Student: The target is a PIN domain-containing protein from Euryarchaeota: MKLVLDTNILFSALIAGGKTRKLIITGNHDLHAPEYTFTELENHQDEIEKKTKLDKSDLQLLLNIILEQINITPKPEFENQLPKAEKTMGEVDPDDVPFLALALHLKADIWSDDKHFQKQGKVNVWKTPELIKHLNIK

The starting design is a 68-residue minibinder: MSFNFSAEDLPEEFRDYLLNAGISEEEVAAMSDEELQSLYDFVRKLGDFDDLEDDAYFPKLIREVMRR

Folding the sequences together gives this model.
Amino acid sequence: MKLVLDTNILFSALIAGGKTRKLIITGNHDLHAPEYTFTELENHQDEIEKKTKLDKSDLQLLLNIILEQINITPKPEFENQLPKAEKTMGEVDPDDVPFLALALHLKADIWSDDKHFQKQGKVNVWKTPELIKHLNIK
Amino acid sequence: MSFNFSAEDLPEEFRDYLLNAGISEEEVAAMSDEELQSLYDFVRKLGDFDDLEDDAYFPKLIREVMRR
Repeated sequence: MKLVLDTNILFSALIAGGKTRKLIITGNHDLHAPEYTFTELENHQDEIEKKTKLDKSDLQLLLNIILEQINITPKPEFENQLPKAEKTMGEVDPDDVPFLALALHLKADIWSDDKHFQKQGKVNVWKTPELIKHLNIK
Repeated sequence: MSFNFSAEDLPEEFRDYLLNAGISEEEVAAMSDEELQSLYDFVRKLGDFDDLEDDAYFPKLIREVMRR
């Protein structure tokens, strides 16, 4: 199953853990995110450090482990899909455009709990509870 | 296999767990008791207690930690 993760799924895995973290680490699924994901992580670093129970070195180790499970795709590889993604999502949420463009490029589904992705019909979108049930994760 | 070991049975039970998880005898033997305790504590901190019986999660997490 090929999935593009939104940034909030990544935040959930870092802060809350649970089945989101388990799915990323053990799911054996082809996980992808656009290069823009690094910008989002950097912009929210202070919030993540405040909300986590981990000290900074343990959090960094966990982040590295999680990112190793995810294929980060540079913008040039999916940029030809940006015009279509912009027409679809640009007025709904411009920050979601890179994620939709990557999903179109890879012919992947999107893993997101964000209701903005539910307003488009170009790709399938999985909320975390739906994905857990579909994969029969205990 | 449960990822929950008593303090008195560490490190022996954890060494056995690592071997059953596919960590080589050479790699397990290279770790001191203190290193084993530190690895256990970190992996346990990242584990959800409800998932102590997960045969995929803890071995994968351990292998990723040991690579670093």

What is the site like?

Tutor: It is mostly helical. The target's I25, L54, L61, L62 and I65 form a hydrophobic patch, bordered by its basic R21 and K22 and acidic D58 and E68. All structures and mutation effects here are inferred from a model's predictions, not measured.

Student: The first round makes F42M, D54A, K60Y and V65G. What happens?

Tutor: Binder F42 rests against target D58 and L61, D54 pairs with target K22, K60 meets target I25, and V65 grazes target L61 and I65. The variant is predicted to bind far worse, with no reliable placement. Losing a ring and a salt bridge may hurt, as may putting glycine in a helix.

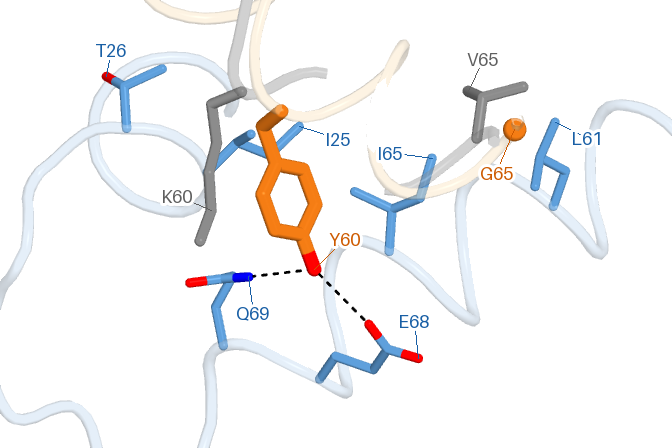
K60Y and V65G near target I25, L61 and I65, with old side chains gray, new ones orange and target residues blue. In every panel, a dashed line is a polar contact in that particular model; only those that persist from model to model count as bonds in the text.

Student: What about K45R and R68E?

Tutor: Binder K45 touches target L54 and forms a salt bridge with target D58, while R68 lies against target L61, N64 and I65. This pair is predicted to bind much worse, and its pose is uncertain. Reversing the binder's charge near target E68 could cause repulsion.

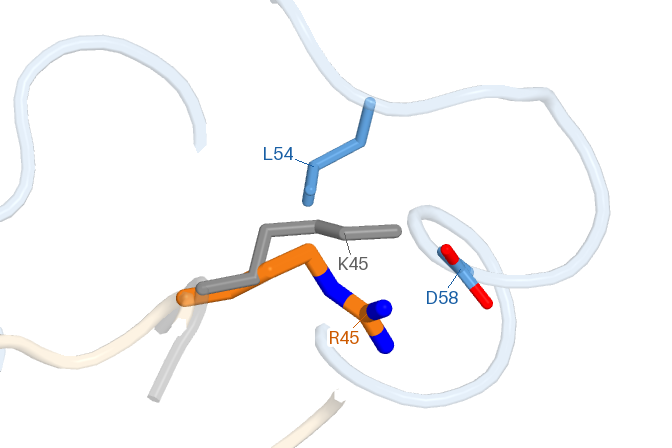
K45R overlaid on the earlier pose, beside target L54 and D58.

Student: And K60R with E64D?

Tutor: Binder K60 contacts target I25, and E64 contacts target I65. The result is predicted to bind worse, so the start remains the working design. No dependable complex emerges. Both charges are preserved, which suggests that side-chain length or shape matters.

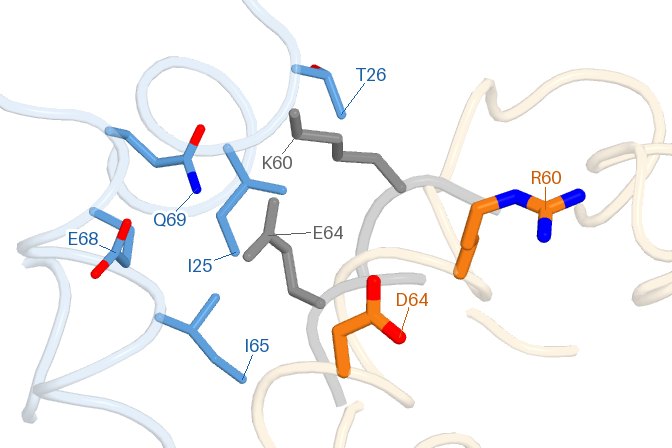
E64D and K60R overlaid on the earlier pose, near target I25 and I65.

Student: How do L46V and E64L fare?

Tutor: Binder L46 touches target L54 and L62, with a backbone hydrogen bond to target R21; E64 sits against target I65. This variant is predicted to bind better and becomes the working design. V46 keeps the hydrogen bond and target L62, L64 reaches target I65 and Q69, and binder F42 gains target L62 and I65. Leucine plausibly suits the hydrophobic patch better than glutamate, though either mutation could be responsible.

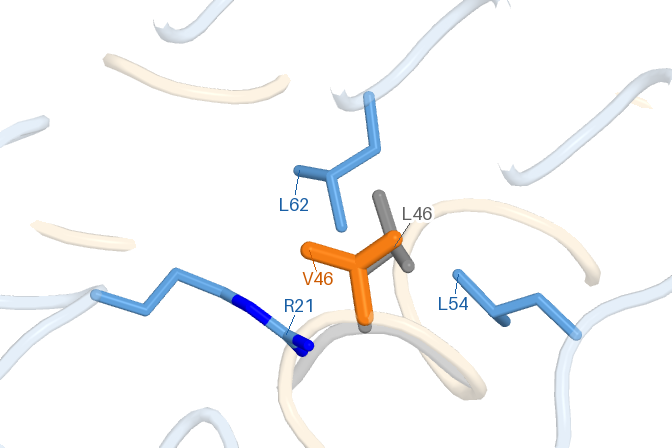
L46V beside target R21, L54 and L62.

Student: What comes of F42L, F49N and Y57T?

Tutor: Binder F42 now spans target D58, L61, L62 and I65. F49 meets target G18 and K22, and Y57 covers target K22, I25 and T26. Without these rings, the design is predicted to bind far worse. It has no trustworthy pose; the smaller replacements probably cover too little surface.

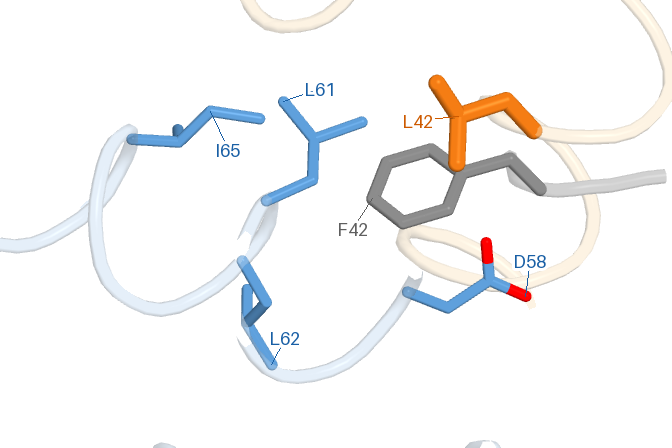
F42L among target D58, L61, L62 and I65.

Student: And Y57L, K60D and L64E?

Tutor: Binder Y57 lies over target K22, I25 and T26. K60 touches target I25 and hydrogen-bonds to its backbone, and L64 meets target I65 and Q69. Predicted binding is much worse, with the placement unresolved. Removing tyrosine while returning a charge to position 64 may weaken this helix's hydrophobic face.

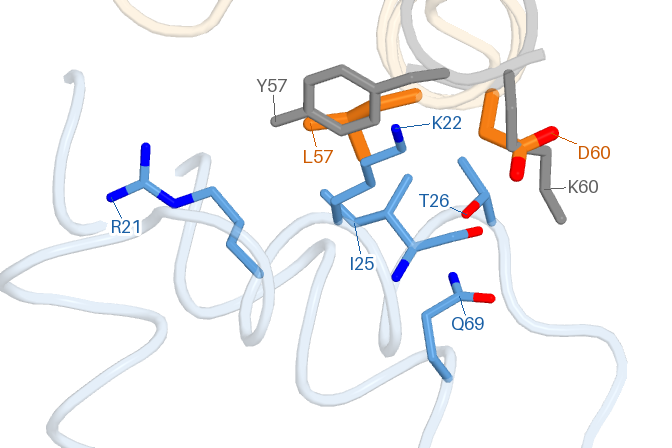
Y57L and K60D overlaid on the earlier pose, near target K22, I25 and T26.

Student: What do D51E and P59K do?

Tutor: Binder D51 only brushes target K22 and K138, and P59 has no lasting contact. The pair is predicted to bind better, and both carry forward. E51 forms salt bridges with target K19 and K22, perhaps through its longer reach. K59 stays off the target, but replacing proline might steady its helix.

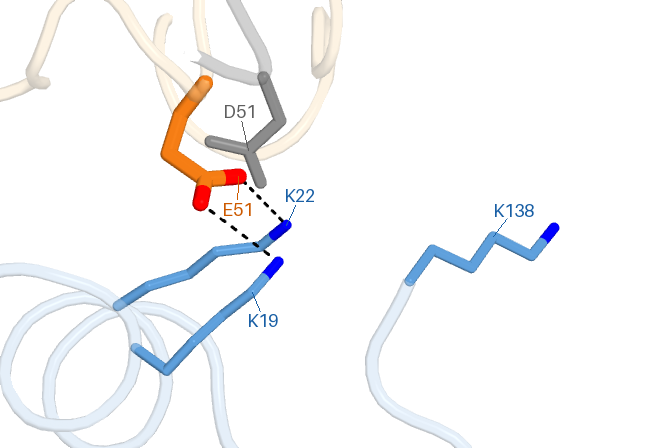
D51E with target K19, K22 and K138.

Student: How about K45R, E51D, K60M and L64S?

Tutor: Binder K45 pairs with target D58, and E51 with target K19 and K22. K60 holds target I25, and L64 meets target I65 and Q69. The variant is predicted to bind far worse. R45 keeps its bridge but loses target L54, D51 loses its bridges, M60 merely skims target I25, and S64 retains only target I65. These losses probably add up.

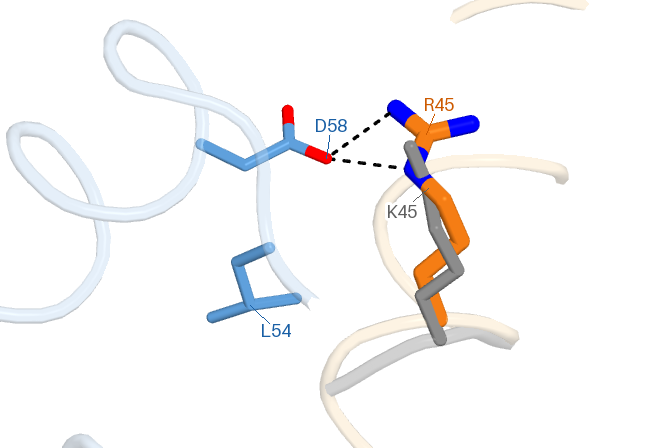
K45R beside target L54 and D58.

Student: What follows from F42M, K45N, E51D and Y57K?

Tutor: Binder F42 and Y57 cover the hydrophobic patch, while K45 and E51 make salt bridges at its edges. This combination is predicted to bind much worse. Its contacts cannot be read reliably, but it likely sacrifices both packing and charge pairing.

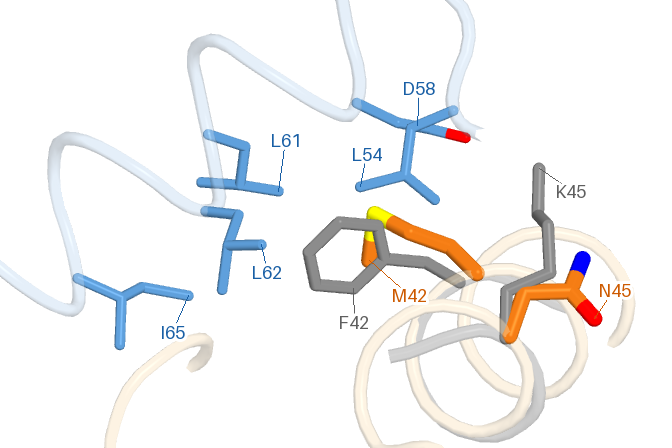
F42M and K45N overlaid on the earlier pose, near target L54, D58 and L61.

Student: And G47L, K60E and I62A?

Tutor: Only binder K60 steadily touches the target, at I25; G47 sits in a loop and I62 in a helix. Together the mutations are predicted to bind better, and they join the working design. E60 meets target T26, and binder L61 gains target I65. However, binder K45 loses target L54, and E51 loses its bridge to target K19 and packing against target K22. The contacts do not clearly explain the gain.

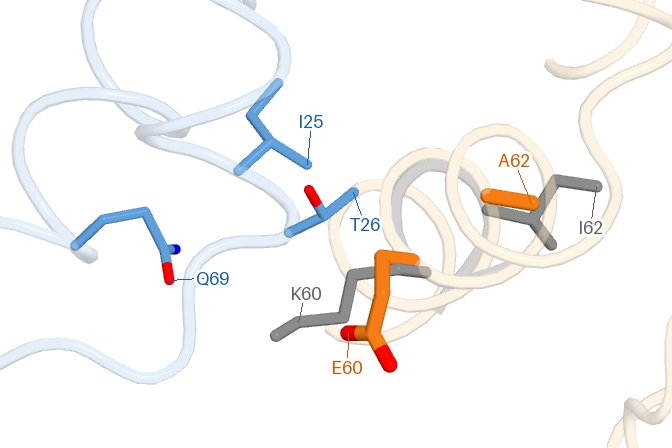
K60E and I62A with target I25, T26 and Q69.

Student: What about K45E, E51K, V65L and R67Q?

Tutor: Binder K45 pairs with target D58. E51 now just grazes target G18, V65 brushes target L61 and I65, and R67 has no stable partner. The design is predicted to bind far worse and finds no convincing position. Glutamate facing target D58 is a plausible source of repulsion.

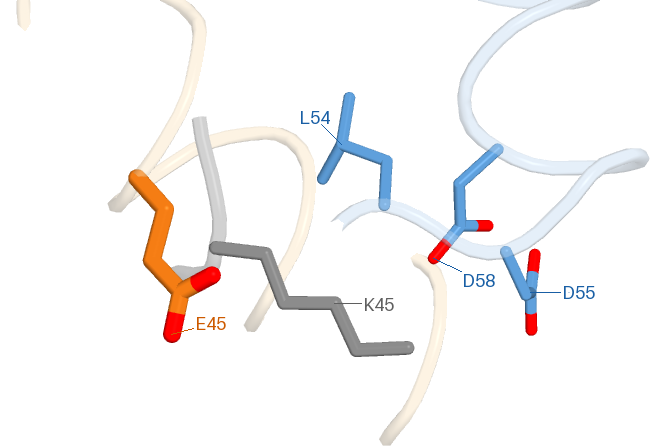
K45E near target L54, D55 and D58.

Student: What happens with E25S, E26S, F49P and D55E?

Tutor: All are in binder helices, and none, including F49 at this stage, keeps contact with the target. The variant is predicted to bind better, so all four are kept. The new residues also lack steady contacts, though binder E60 gains target I25. An indirect change in the binder's shape is possible, but the cause is unclear.

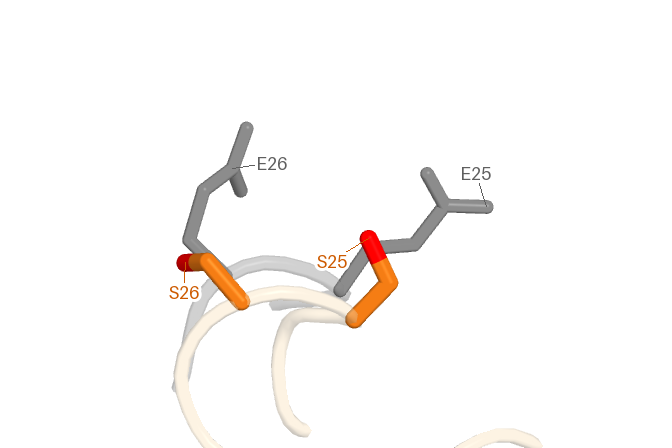
E25S and E26S on the binder, with no target residue close enough to draw.

Student: And F42N with E60Q?

Tutor: Binder F42 nestles among target D58, L61, L62 and I65, while E60 touches target I25 and T26. Binding is predicted to be much worse, with no settled pose. Small, polar asparagine seems a poor substitute for a ring among hydrophobic residues, although E60Q may contribute.

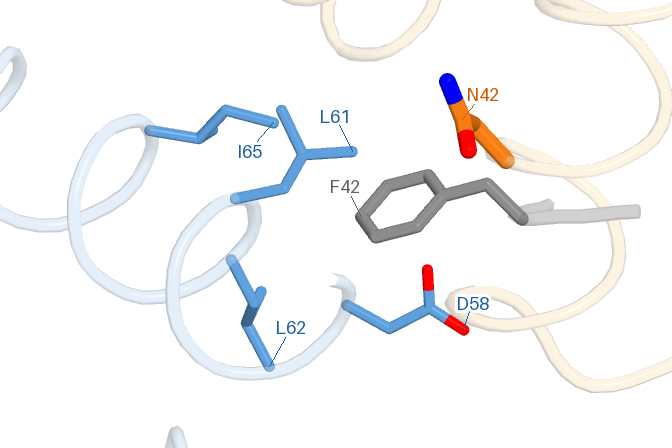
F42N among target D58, L61, L62 and I65.

Student: How do K45Q, L61F and L64I turn out?

Tutor: Binder K45 bridges to target D58, binder L61 touches target I65, and L64 meets target I65 and Q69. This set is predicted to bind worse. Q45 touches target L54 but lacks the bridge, F61 reaches target I25, L62 and I65, and I64 meets target I25 and I65. Elsewhere, binder E51 pairs with target R21, while E60 loses target I25. The added contacts may not repay the lost ones.

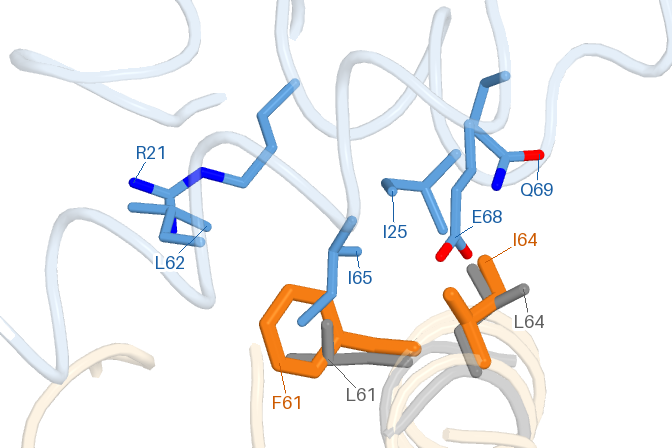
L64I and L61F near target I25, L62 and I65.

Student: What of K45H and V46D?

Tutor: Binder K45 pairs with target D58. V46 rests against target R21 and L54, with a backbone hydrogen bond to that arginine. The pair is predicted to bind far worse, leaving the arrangement uncertain. Histidine is usually uncharged, and aspartate may be costly to bury beside a leucine.

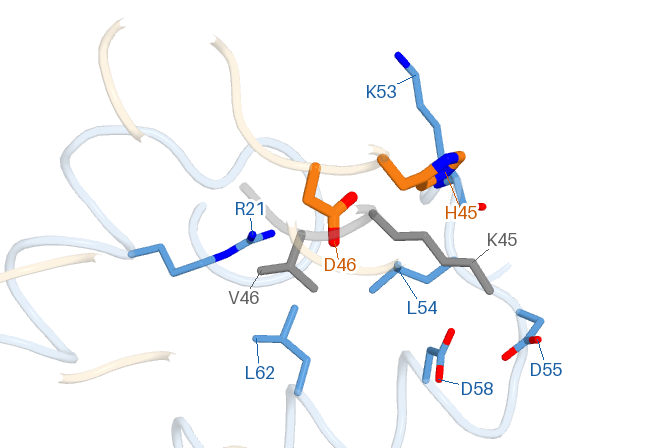
V46D and K45H near target R21, L54 and D58.

Student: And K45P with E51Q?

Tutor: Binder K45 reaches target D58 from a helix, and E51 skims target G18. The variant is predicted to bind much worse and cannot be placed reliably. Proline removes the charge and may also distort the helix carrying binder F42 and V46.

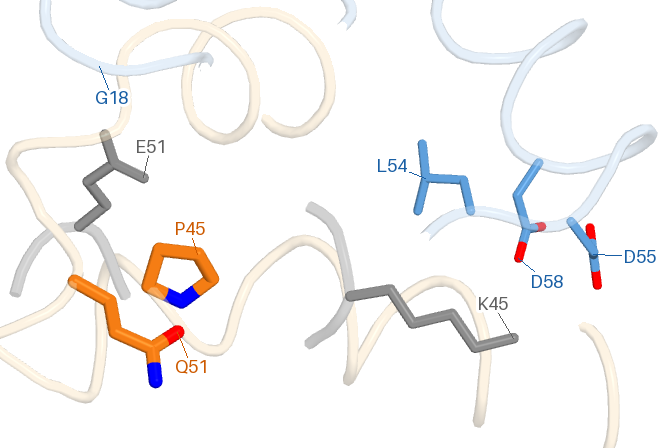
K45P and E51Q overlaid on the earlier pose, near target G18 and D58.

Student: What do K45Y, E60Y, L61R and L64M give?

Tutor: Binder K45 pairs with target D58, E60 meets target I25 and T26, and binder L61 and L64 share target I65. Predicted binding is far worse, without a credible pose. Losing the salt bridge and pushing arginine toward the hydrophobic patch are both plausible causes.

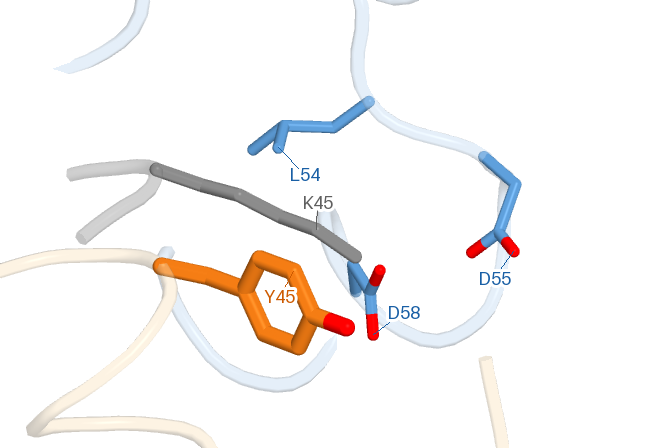
K45Y beside target L54, D55 and D58.

Student: How about E60L and L61K?

Tutor: Binder E60 lies against target I25 and T26, and binder L61 against target I65. This variant is predicted to bind much worse. Its contacts are uncertain, but lysine would probably be hard to accommodate against that isoleucine.

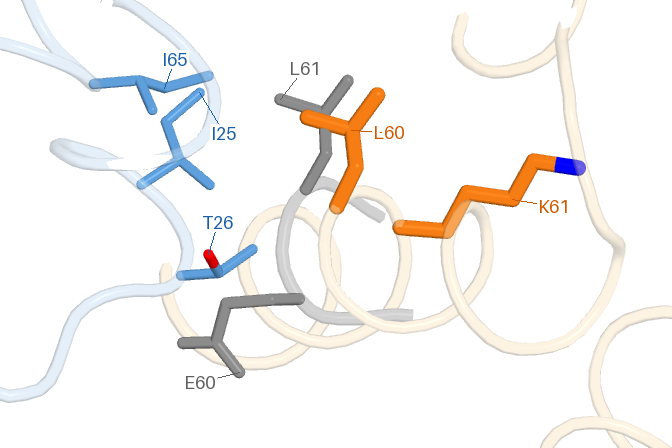
E60L and L61K overlaid on the earlier pose, near target I25, T26 and I65.

Student: Which design is best overall?

Tutor: The one carrying E25S, E26S, L46V, G47L, F49P, D51E, D55E, P59K, K60E, I62A and E64L. It is predicted to bind far better than the start, with a confidently modelled interface. Its sequence is: MSFNFSAEDLPEEFRDYLLNAGISSSEVAAMSDEELQSLYDFVRKVLDPDELEDEAYFKELARLVMRR

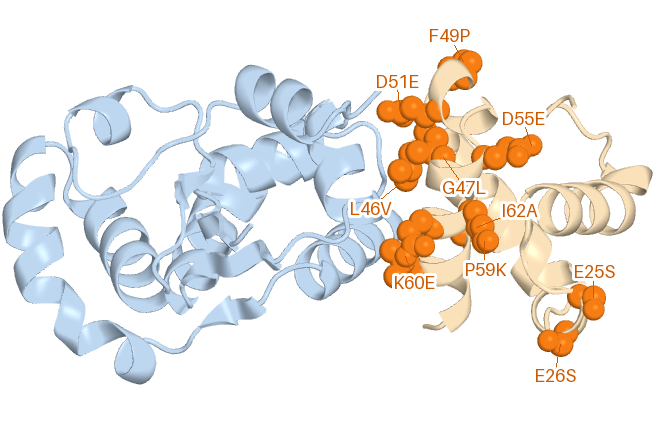
The final complex, with the target pale blue, the binder pale orange and side chains that differ from the start as orange spheres.

Student: So what does this target want from a binder?

Tutor: The predictions favor a hydrophobic center with matching charges around it. On the binder, that means aromatic F42 against target L61, L62 and I65, aromatic Y57 over target K22, I25 and T26, and leucines at 61 and 64 against target I65. Compact V46 fits beside target R21 and L54, and E60 lies along target I25 and T26. At the rim, binder K45, D54 and R68 pair with target D58, K22 and E68, respectively.

The predictions disfavor replacing the rings at binder 42 and 57, putting charges at 46, 61 or 64, and giving up K45, even for arginine. Because every round combines mutations, each of these preferences remains an inference.